# Changing a nanobody against a VapC toxin

The target was a VapC family toxin from a Solirubrobacterales bacterium: MSVDGRVVLDASALLAYLNEEPGAELVKTALEGSVISSVNWLEVIQKMIPLGVTHEDLRRSLPEIEVAGFFEPHAAVAAAMREKTGHLGTSLADRACLAQALVEGVPVLTADRNLARAEVEVEVRLIR

The starting binder was a 112-residue nanobody: EVQLVESGGGLVQAGGSLRLSCVASGINSRFYYVAWYRQPPGNERDWVATILLTNTEYADSVKGRFTVSRDNAKNTLYLQMNSLEPEDTATYYCWDKAFKIWGQGTLVTVSS

Modelled complex:
């Protein structure tokens, strides 16, 4: 992992860190200056609310992470990726993550092996 | 039904150490937002320490002496108490925000 490298996190990578799963230490080294799309951030919030963790609690716990808006340039890129990724069963949220990374020119960290198989012009790194 | 059971309390001399445990039973769950509180004899329940996701926070009176941790495999929350003082004498309770439940408490007595 490059010390200078900004990465995009999907929900699985961030949840692995929050849950102390295998790969959490790799994610920890990448947290400072990392980015998560607001679409993937939604996924994380949804998982945490039943556990008594509010959005405010999450923000306070993760000051290192930037939450990036999902806008028209991301939508265009994500839509274009569907032909290359549809057979892998990738979700809209997966493509939002890849779109964020493609627009910024940075790699993705994920725990999802299917996402790492996507044949797109984004480097996707597995955390475990 | 989820229950929290504290253990590890007892009598200890000032300067000593104890480790408290809080075991969750019932539904298999992780400790995401949990806390230790204590109630000194004749007083109200005071906050001691919190685990919120990967972060910990401590009351000023215990900072540097107490450490909260968890073991997900054993479904157990711990409070390591070092350099105990008579003022730490209290019944110690664990609390889980997701289930909004308290344990029954474990008594810690610190003699001078």
């Amino acid at each position: 992992m490059s010390v200078d490298g900004r990465v995009v996190l999907d929900a699985s990578a961030l949840l692995a860190y929050l849950n102390e799963e295998p790969g959490a230490e790799l994610v920890k080294t990448a947290l400072e200056g990392s980015v998560i799309s607001s679409v993937n951030w939604l996924e994380v919030i949804q998982k945490m609310i039943p556990l008594g963790v509010t959005h405010e609690d999450l923000r306070r716990s993760l000051p290192e992470i930037e939450v990036a808006g999902f806008f028209e340039p991301h939508a265009a890129v994500a839509a274009a990726m569907r032909e290359k990724t549809g057979h892998l069963g990738t979700s809209l949220a997966d493509r939002a993550c890849l779109a964020q990374a493609l627009v910024e020119g940075v790699p993705v960290l994920t725990a999802d092996r299917n996402l790492a198989r996507a044949e797109v012009e984004v480097e996707v790194r597995l955390i475990r | 039904e989820v229950q929290l059971v504290e253990s590890g309390g007892g009598l200890v001399q000032a300067g000593g150490s104890l480790r408290l445990s809080c075991v969750a039973s019932g539904i298999n769950s992780r400790f995401y937002y949990v806390a230790w509180y204590r109630q000194p004899p004749g007083n109200e329940r005071d906050w001691v320490a919190t685990i919120l996701l990967t972060n910990t926070e401590y009351a000023d009176s215990v900072k540097g002496r107490f450490t909260v941790s968890r073991d997900n495999a054993k479904n157990t929350l711990y409070l390591q108490m070092n350099s105990l003082e008579p003022e730490d004498t209290a019944t110690y309770y664990c609390w889980d925000k997701a289930f909004k439940i308290w344990g029954q408490g474990t008594l810690v007595t610190v003699s001078s």

The site combined nonpolar target residues, including Leu18, Met48, Leu51 and Val53, with polar ones such as Asn19, Glu20, Asp57, Arg60 and Ser61. Numbering is sequential along each chain, rather than by an antibody scheme.

All structures and effects here come from computer prediction and may not reflect real binding. Each mutant was made from the running best and compared with it.

## N55T

The binder's Asn55, in CDR2, lay against the target's Ser61 and hydrogen-bonded to its side chain and backbone. With N55T installed, the nanobody was predicted to be an equivalent binder, and the starting design stayed.

Thr55 still touched Ser61 but lost the hydrogen bonds, which suggests they contributed little.

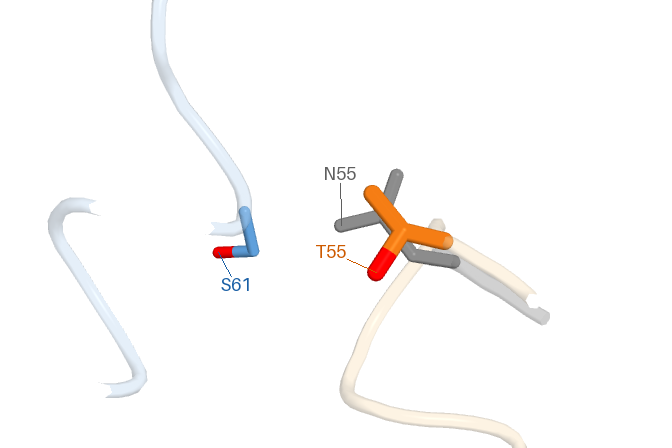
N55T beside target Ser61, with the old side chain gray, the new one orange and target residues blue. The close-ups each come from a single predicted structure, whose polar contacts are dashed; the text goes by what most predictions agree on, which may be fewer bonds.

## R30N

In CDR1, the binder's Arg30 hydrogen-bonded to the backbone of the target's Asn19. For predicted binding, R30N was harmful, and it was dropped.

The mutant could not be placed reliably on the target. Asparagine may lack the reach or charge that arginine supplied.

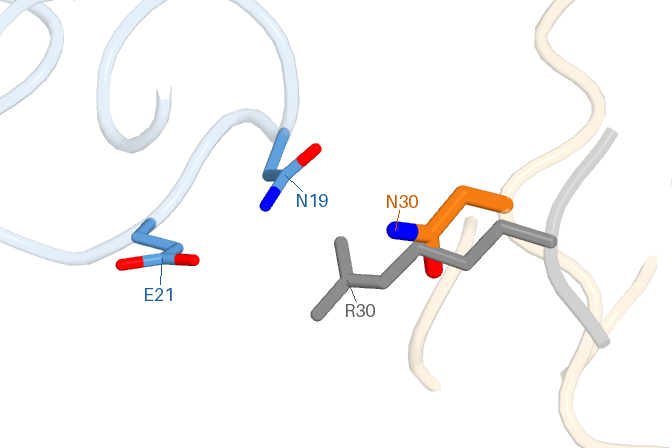
R30N with target Asn19 and Glu21.

## F31R and L53I

The binder's Phe31 had no consistent contact with the target, while its Leu53 nestled among the target's Leu18, Val53, Leu58 and Ser61. Predicted binding improved with F31R and L53I, and this mutant became the running best.

Arg31 made no lasting contact either, while Ile53 touched the target's Leu18, Met48 and Val53. The binder's Tyr32 gained contacts with Met48 and Val53, and its Arg30 took over a salt bridge to the target's Glu20 from framework Arg70. The nonpolar surfaces may have fitted more snugly, but neither change can be credited alone.

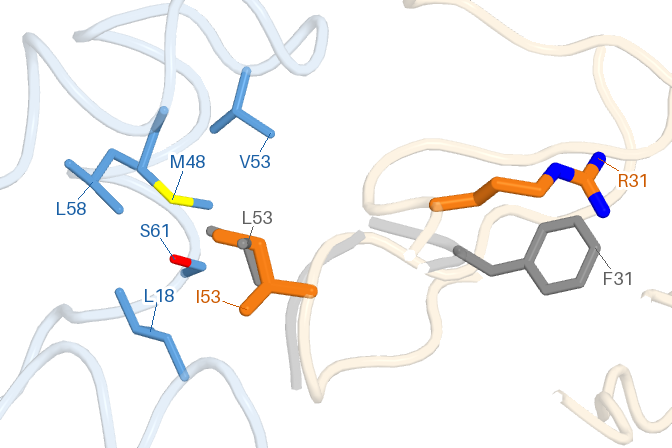
F31R and L53I with target Leu18, Met48, Val53, Leu58 and Ser61.

## Y33L and N55S

The binder's Tyr33 rested on the target's Asp57, and its Asn55 touched Ser61 and hydrogen-bonded to that residue's backbone. Swapped into the running best, Y33L and N55S severely impaired modelled binding and were discarded.

No dependable binding arrangement emerged. Since position 55 had tolerated threonine, losing the tyrosine ring is the likelier cause, though serine was not tested separately.

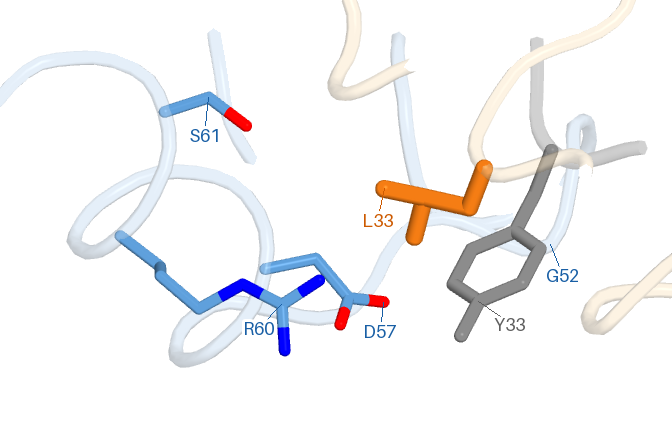
Y33L with target Gly52, Asp57, Arg60 and Ser61.

## I53E

The binder's Ile53 sat against the target's Leu18, Met48 and Val53. I53E came out far behind the running best in the prediction and was not kept.

Its position on the target was uncertain. Burying a carboxylate among nonpolar side chains would mean giving up water with little in return, a plausible reason for the loss.

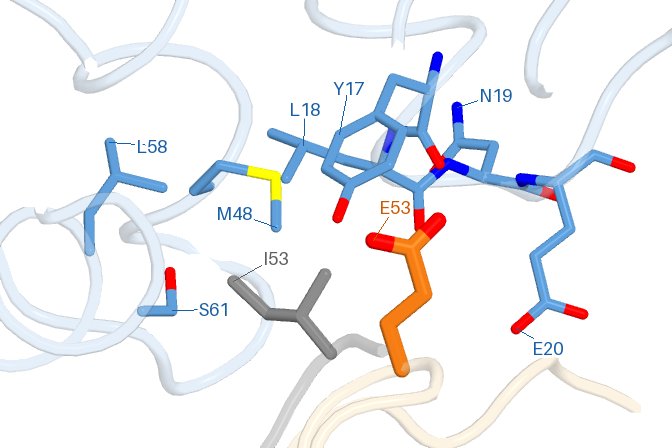
I53E laid onto the earlier design's pose, with target Tyr17, Leu18, Asn19, Glu20, Met48, Leu58 and Ser61.

## E57R

The binder's Glu57, in CDR2, formed a salt bridge with the target's Arg60. E57R lowered predicted affinity, so glutamate stayed.

The model gave no trustworthy placement. Reversing the charge probably turned attraction to Arg60 into repulsion.

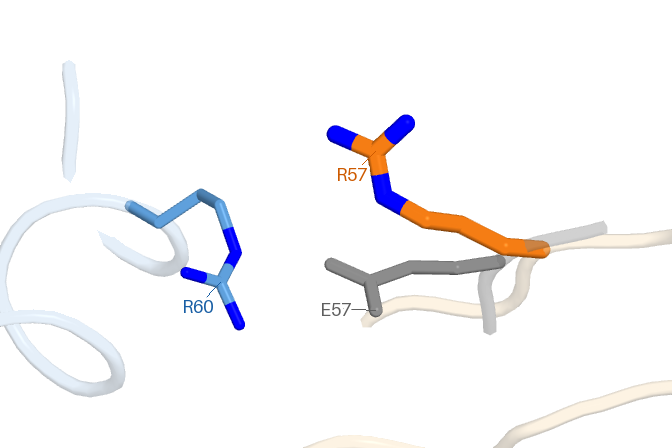
E57R with target Arg60.

## I53S

This change returned to the binder's Ile53, which covered the target's Leu18, Met48 and Val53. With I53S installed, the nanobody was expected to be a much inferior binder, and isoleucine was retained.

How the mutant would sit was unclear. Serine is uncharged but small and polar, so it probably left the nonpolar patch poorly covered.

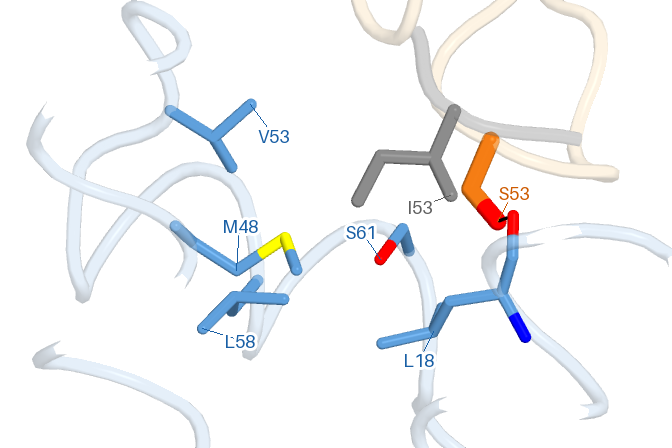
I53S with target Leu18, Met48, Val53, Leu58 and Ser61.

## A98Q

In CDR3, the binder's Ala98 touched the target's Leu51. For predicted binding, A98Q was highly beneficial, and it joined F31R and L53I in the running best.

Gln98 touched the same leucine and gained no new partner, so the contacts do not explain the size of the gain. Its longer, flexible side chain may lie more comfortably along this target loop.

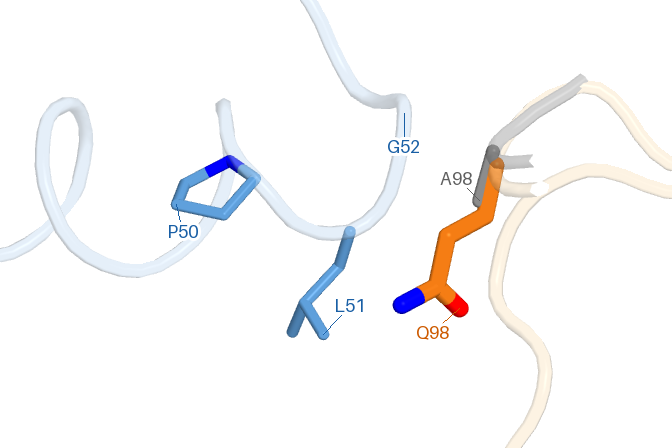
A98Q with target Pro50, Leu51 and Gly52.

## Y32H and L52A

The binder's Tyr32 hydrogen-bonded to the target's Asn19 and leaned on Met48, Leu51 and Val53. The binder's Leu52 lay across the target's Asp57 and Ser61. Computed binding deteriorated sharply with Y32H and L52A, and neither was carried forward.

The model could not settle on a complex. Both replacements were smaller and may have left gaps, but their effects cannot be separated.

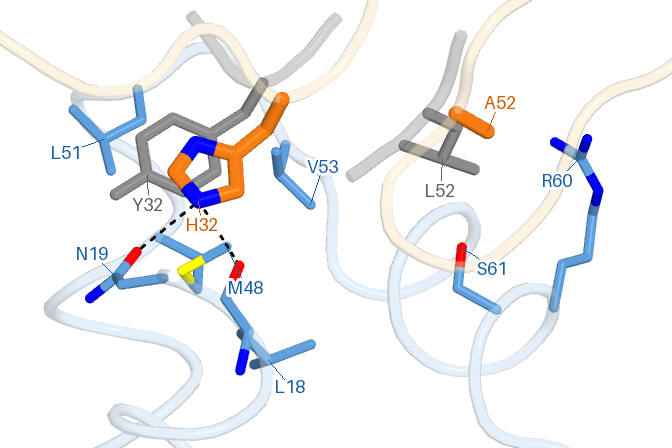
Y32H and L52A with target Leu18, Asn19, Met48, Leu51, Val53, Arg60 and Ser61.

## L52R

Here the binder's Leu52, next to the target's Asp57 and Ser61, was changed alone. Swapped into the running best, L52R greatly impaired predicted binding and was rejected.

No reliable structure of the complex resulted. Arginine might in principle pair with Asp57, but its length and charge may have been hard to accommodate so near the target's Arg60.

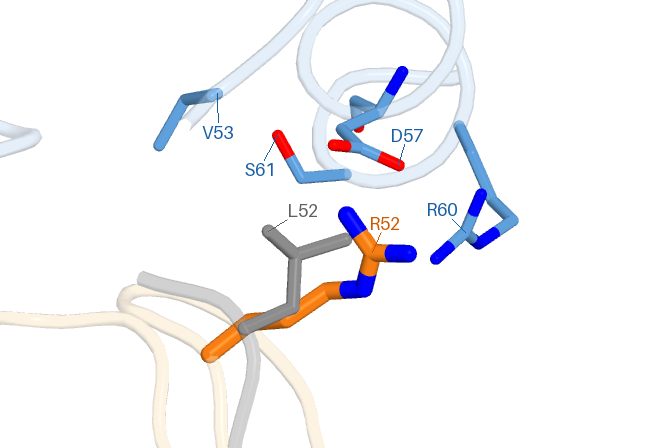
L52R laid onto the earlier design's pose, with target Val53, Asp57, Arg60 and Ser61.

## R30M

The binder's Arg30 now lay along the target's Asn19 and Glu20, forming a salt bridge with the latter. R30M came out behind the running best in the prediction, so arginine stayed.

Met30 had no consistent contact. The binder's Arg31 picked up a hydrogen bond to the Asn19 backbone and its Asn72 one to Glu20, apparently without making up the loss. With long methionine and polar asparagine both falling short, the charged tip of arginine seems to matter.

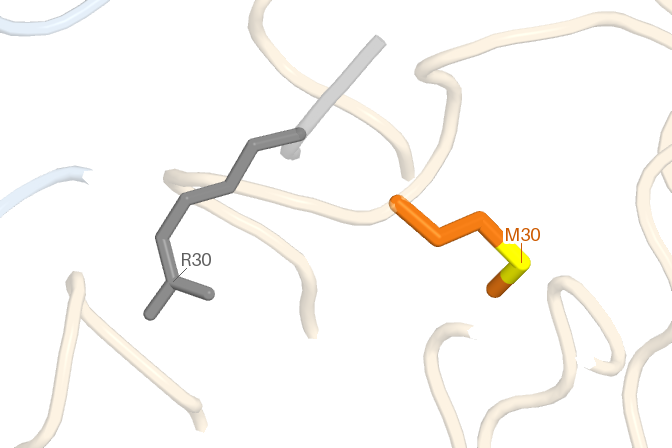
R30M with the old binder laid onto the new pose, where no target residue is close enough to be drawn.

## Q98I

The binder's Gln98 rested against the target's Leu51. Q98I lowered predicted affinity steeply and was set aside.

The mutant's placement was doubtful. A nonpolar neighbor evidently did not guarantee a fit for isoleucine. It branches near the backbone, unlike alanine or glutamine, and may have crowded the contact or strained CDR3.

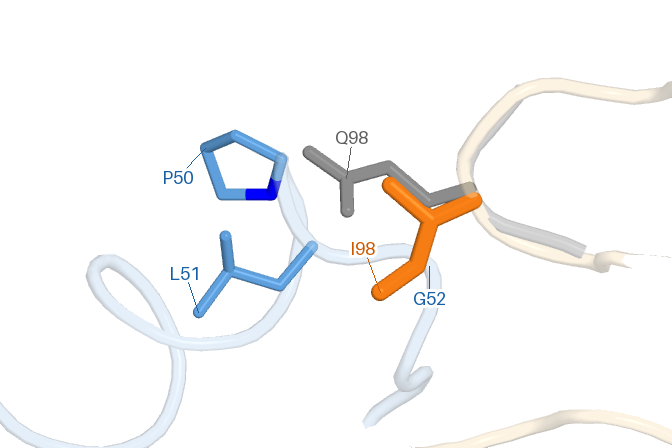
Q98I laid onto the earlier design's pose, with target Pro50, Leu51 and Gly52.

## I53Y and T54M

In the running best, the binder's Ile53 touched the target's Leu18 and Met48, and its Thr54 touched Glu20. With I53Y and T54M installed, the nanobody was predicted to be a far poorer binder, and both were dropped.

No convincing complex was found. Tyrosine may have been too bulky for the already sensitive position 53, though methionine could also have contributed.

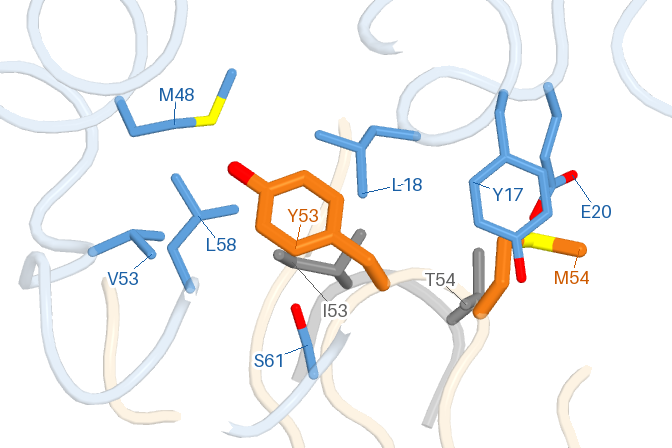
I53Y and T54M with target Tyr17, Leu18, Glu20, Met48, Val53, Leu58 and Ser61.

## T54L

The binder's Thr54, which touched the target's Glu20, was next changed by itself. For modelled binding, T54L was beneficial, and it entered the running best.

Leu54 kept the Glu20 contact and also reached the target's Tyr17. Laying a larger nonpolar side chain against that ring probably buried more surface.

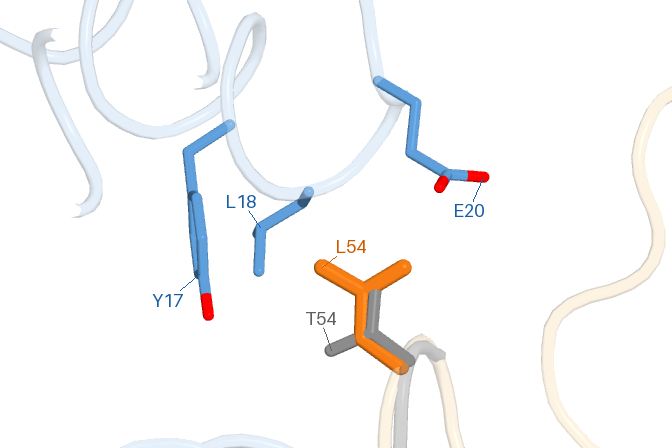
T54L with target Tyr17, Leu18 and Glu20.

## I53H

The binder's Ile53 still sat against the target's Leu18 and Met48. Predicted binding deteriorated greatly with I53H, and the running best was unchanged.

His53 touched the target's Tyr17 and Leu18 and hydrogen-bonded to the Tyr17 backbone, but no longer reached Met48. The binder's Tyr32 gained contact with Leu18 and its Asn55 with Ser61, while its Leu54 lost Glu20. The new contacts apparently could not compensate for putting a polar ring where an aliphatic side chain had fitted.

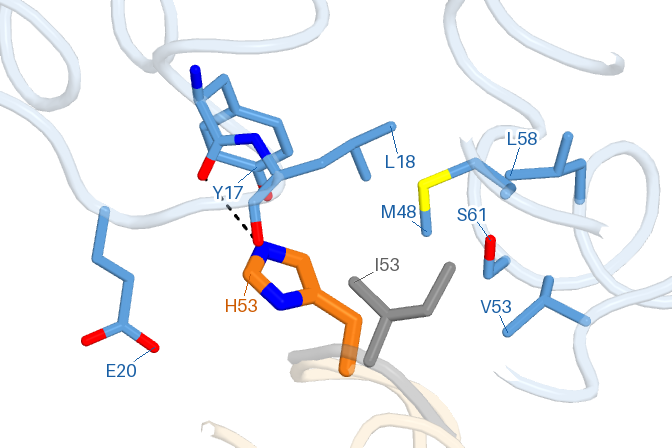
I53H with target Tyr17, Leu18, Glu20, Met48, Val53, Leu58 and Ser61.

## Y32T and L52R

The binder's Tyr32 hydrogen-bonded to the target's Asn19 and covered Met48, Leu51 and Val53, while its Leu52 touched Asp57 and Ser61. Swapped into the running best, Y32T and L52R badly impaired expected binding and were not kept.

The binding geometry was unresolved. Threonine could hardly span the same surface as tyrosine, but L52R had already been very damaging alone, so this mutant says little about position 32.

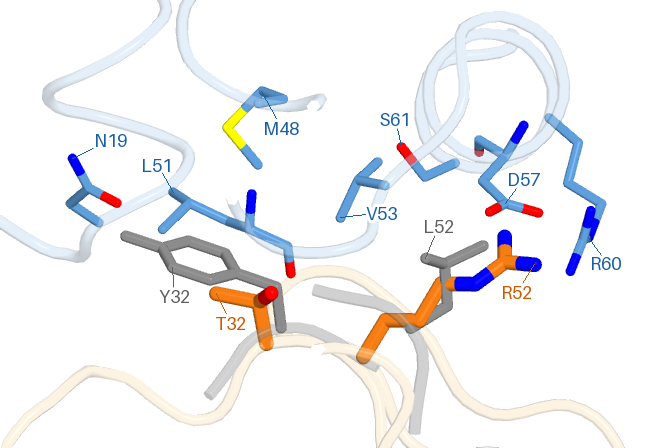
Y32T and L52R with target Asn19, Met48, Leu51, Val53, Asp57, Arg60 and Ser61.

## The final design

The best design overall carried F31R, L53I, T54L and A98Q: EVQLVESGGGLVQAGGSLRLSCVASGINSRRYYVAWYRQPPGNERDWVATILILNTEYADSVKGRFTVSRDNAKNTLYLQMNSLEPEDTATYYCWDKQFKIWGQGTLVTVSS

It was predicted to bind far better than the starting nanobody, with a confidently modelled interface.

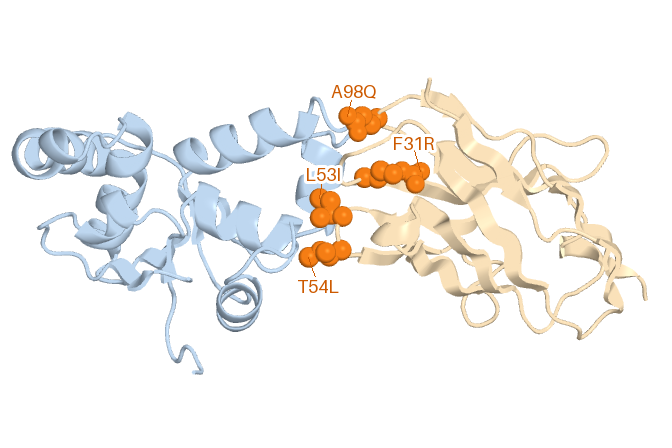
The final complex, with the target pale blue, the binder pale orange and the side chains that differ from the start as orange spheres.

## What this target wants

The predictions favor a nonpolar center with well-matched charges around it. Binder position 53 suited a medium-sized aliphatic side chain such as isoleucine against the target's Leu18 and Met48, and position 54 suited leucine against Tyr17. Position 98 did best with glutamine beside the target's Leu51.

The binder's Tyr32 linked the target's Asn19 to its nonpolar patch, while Tyr33 and Leu52 covered Asp57. All three look worth keeping, although the tyrosines were only changed in pairs with other residues. Position 55 was more forgiving, accepting threonine for asparagine.

Around them, the binder's Arg30 paired with the target's Glu20, its Glu57 with Arg60, and its Lys97, never varied, with Asp57. The predictions favor preserving those pairs and avoiding polar or charged side chains at binder position 53, arginine at 52 or 57, and isoleucine at 98.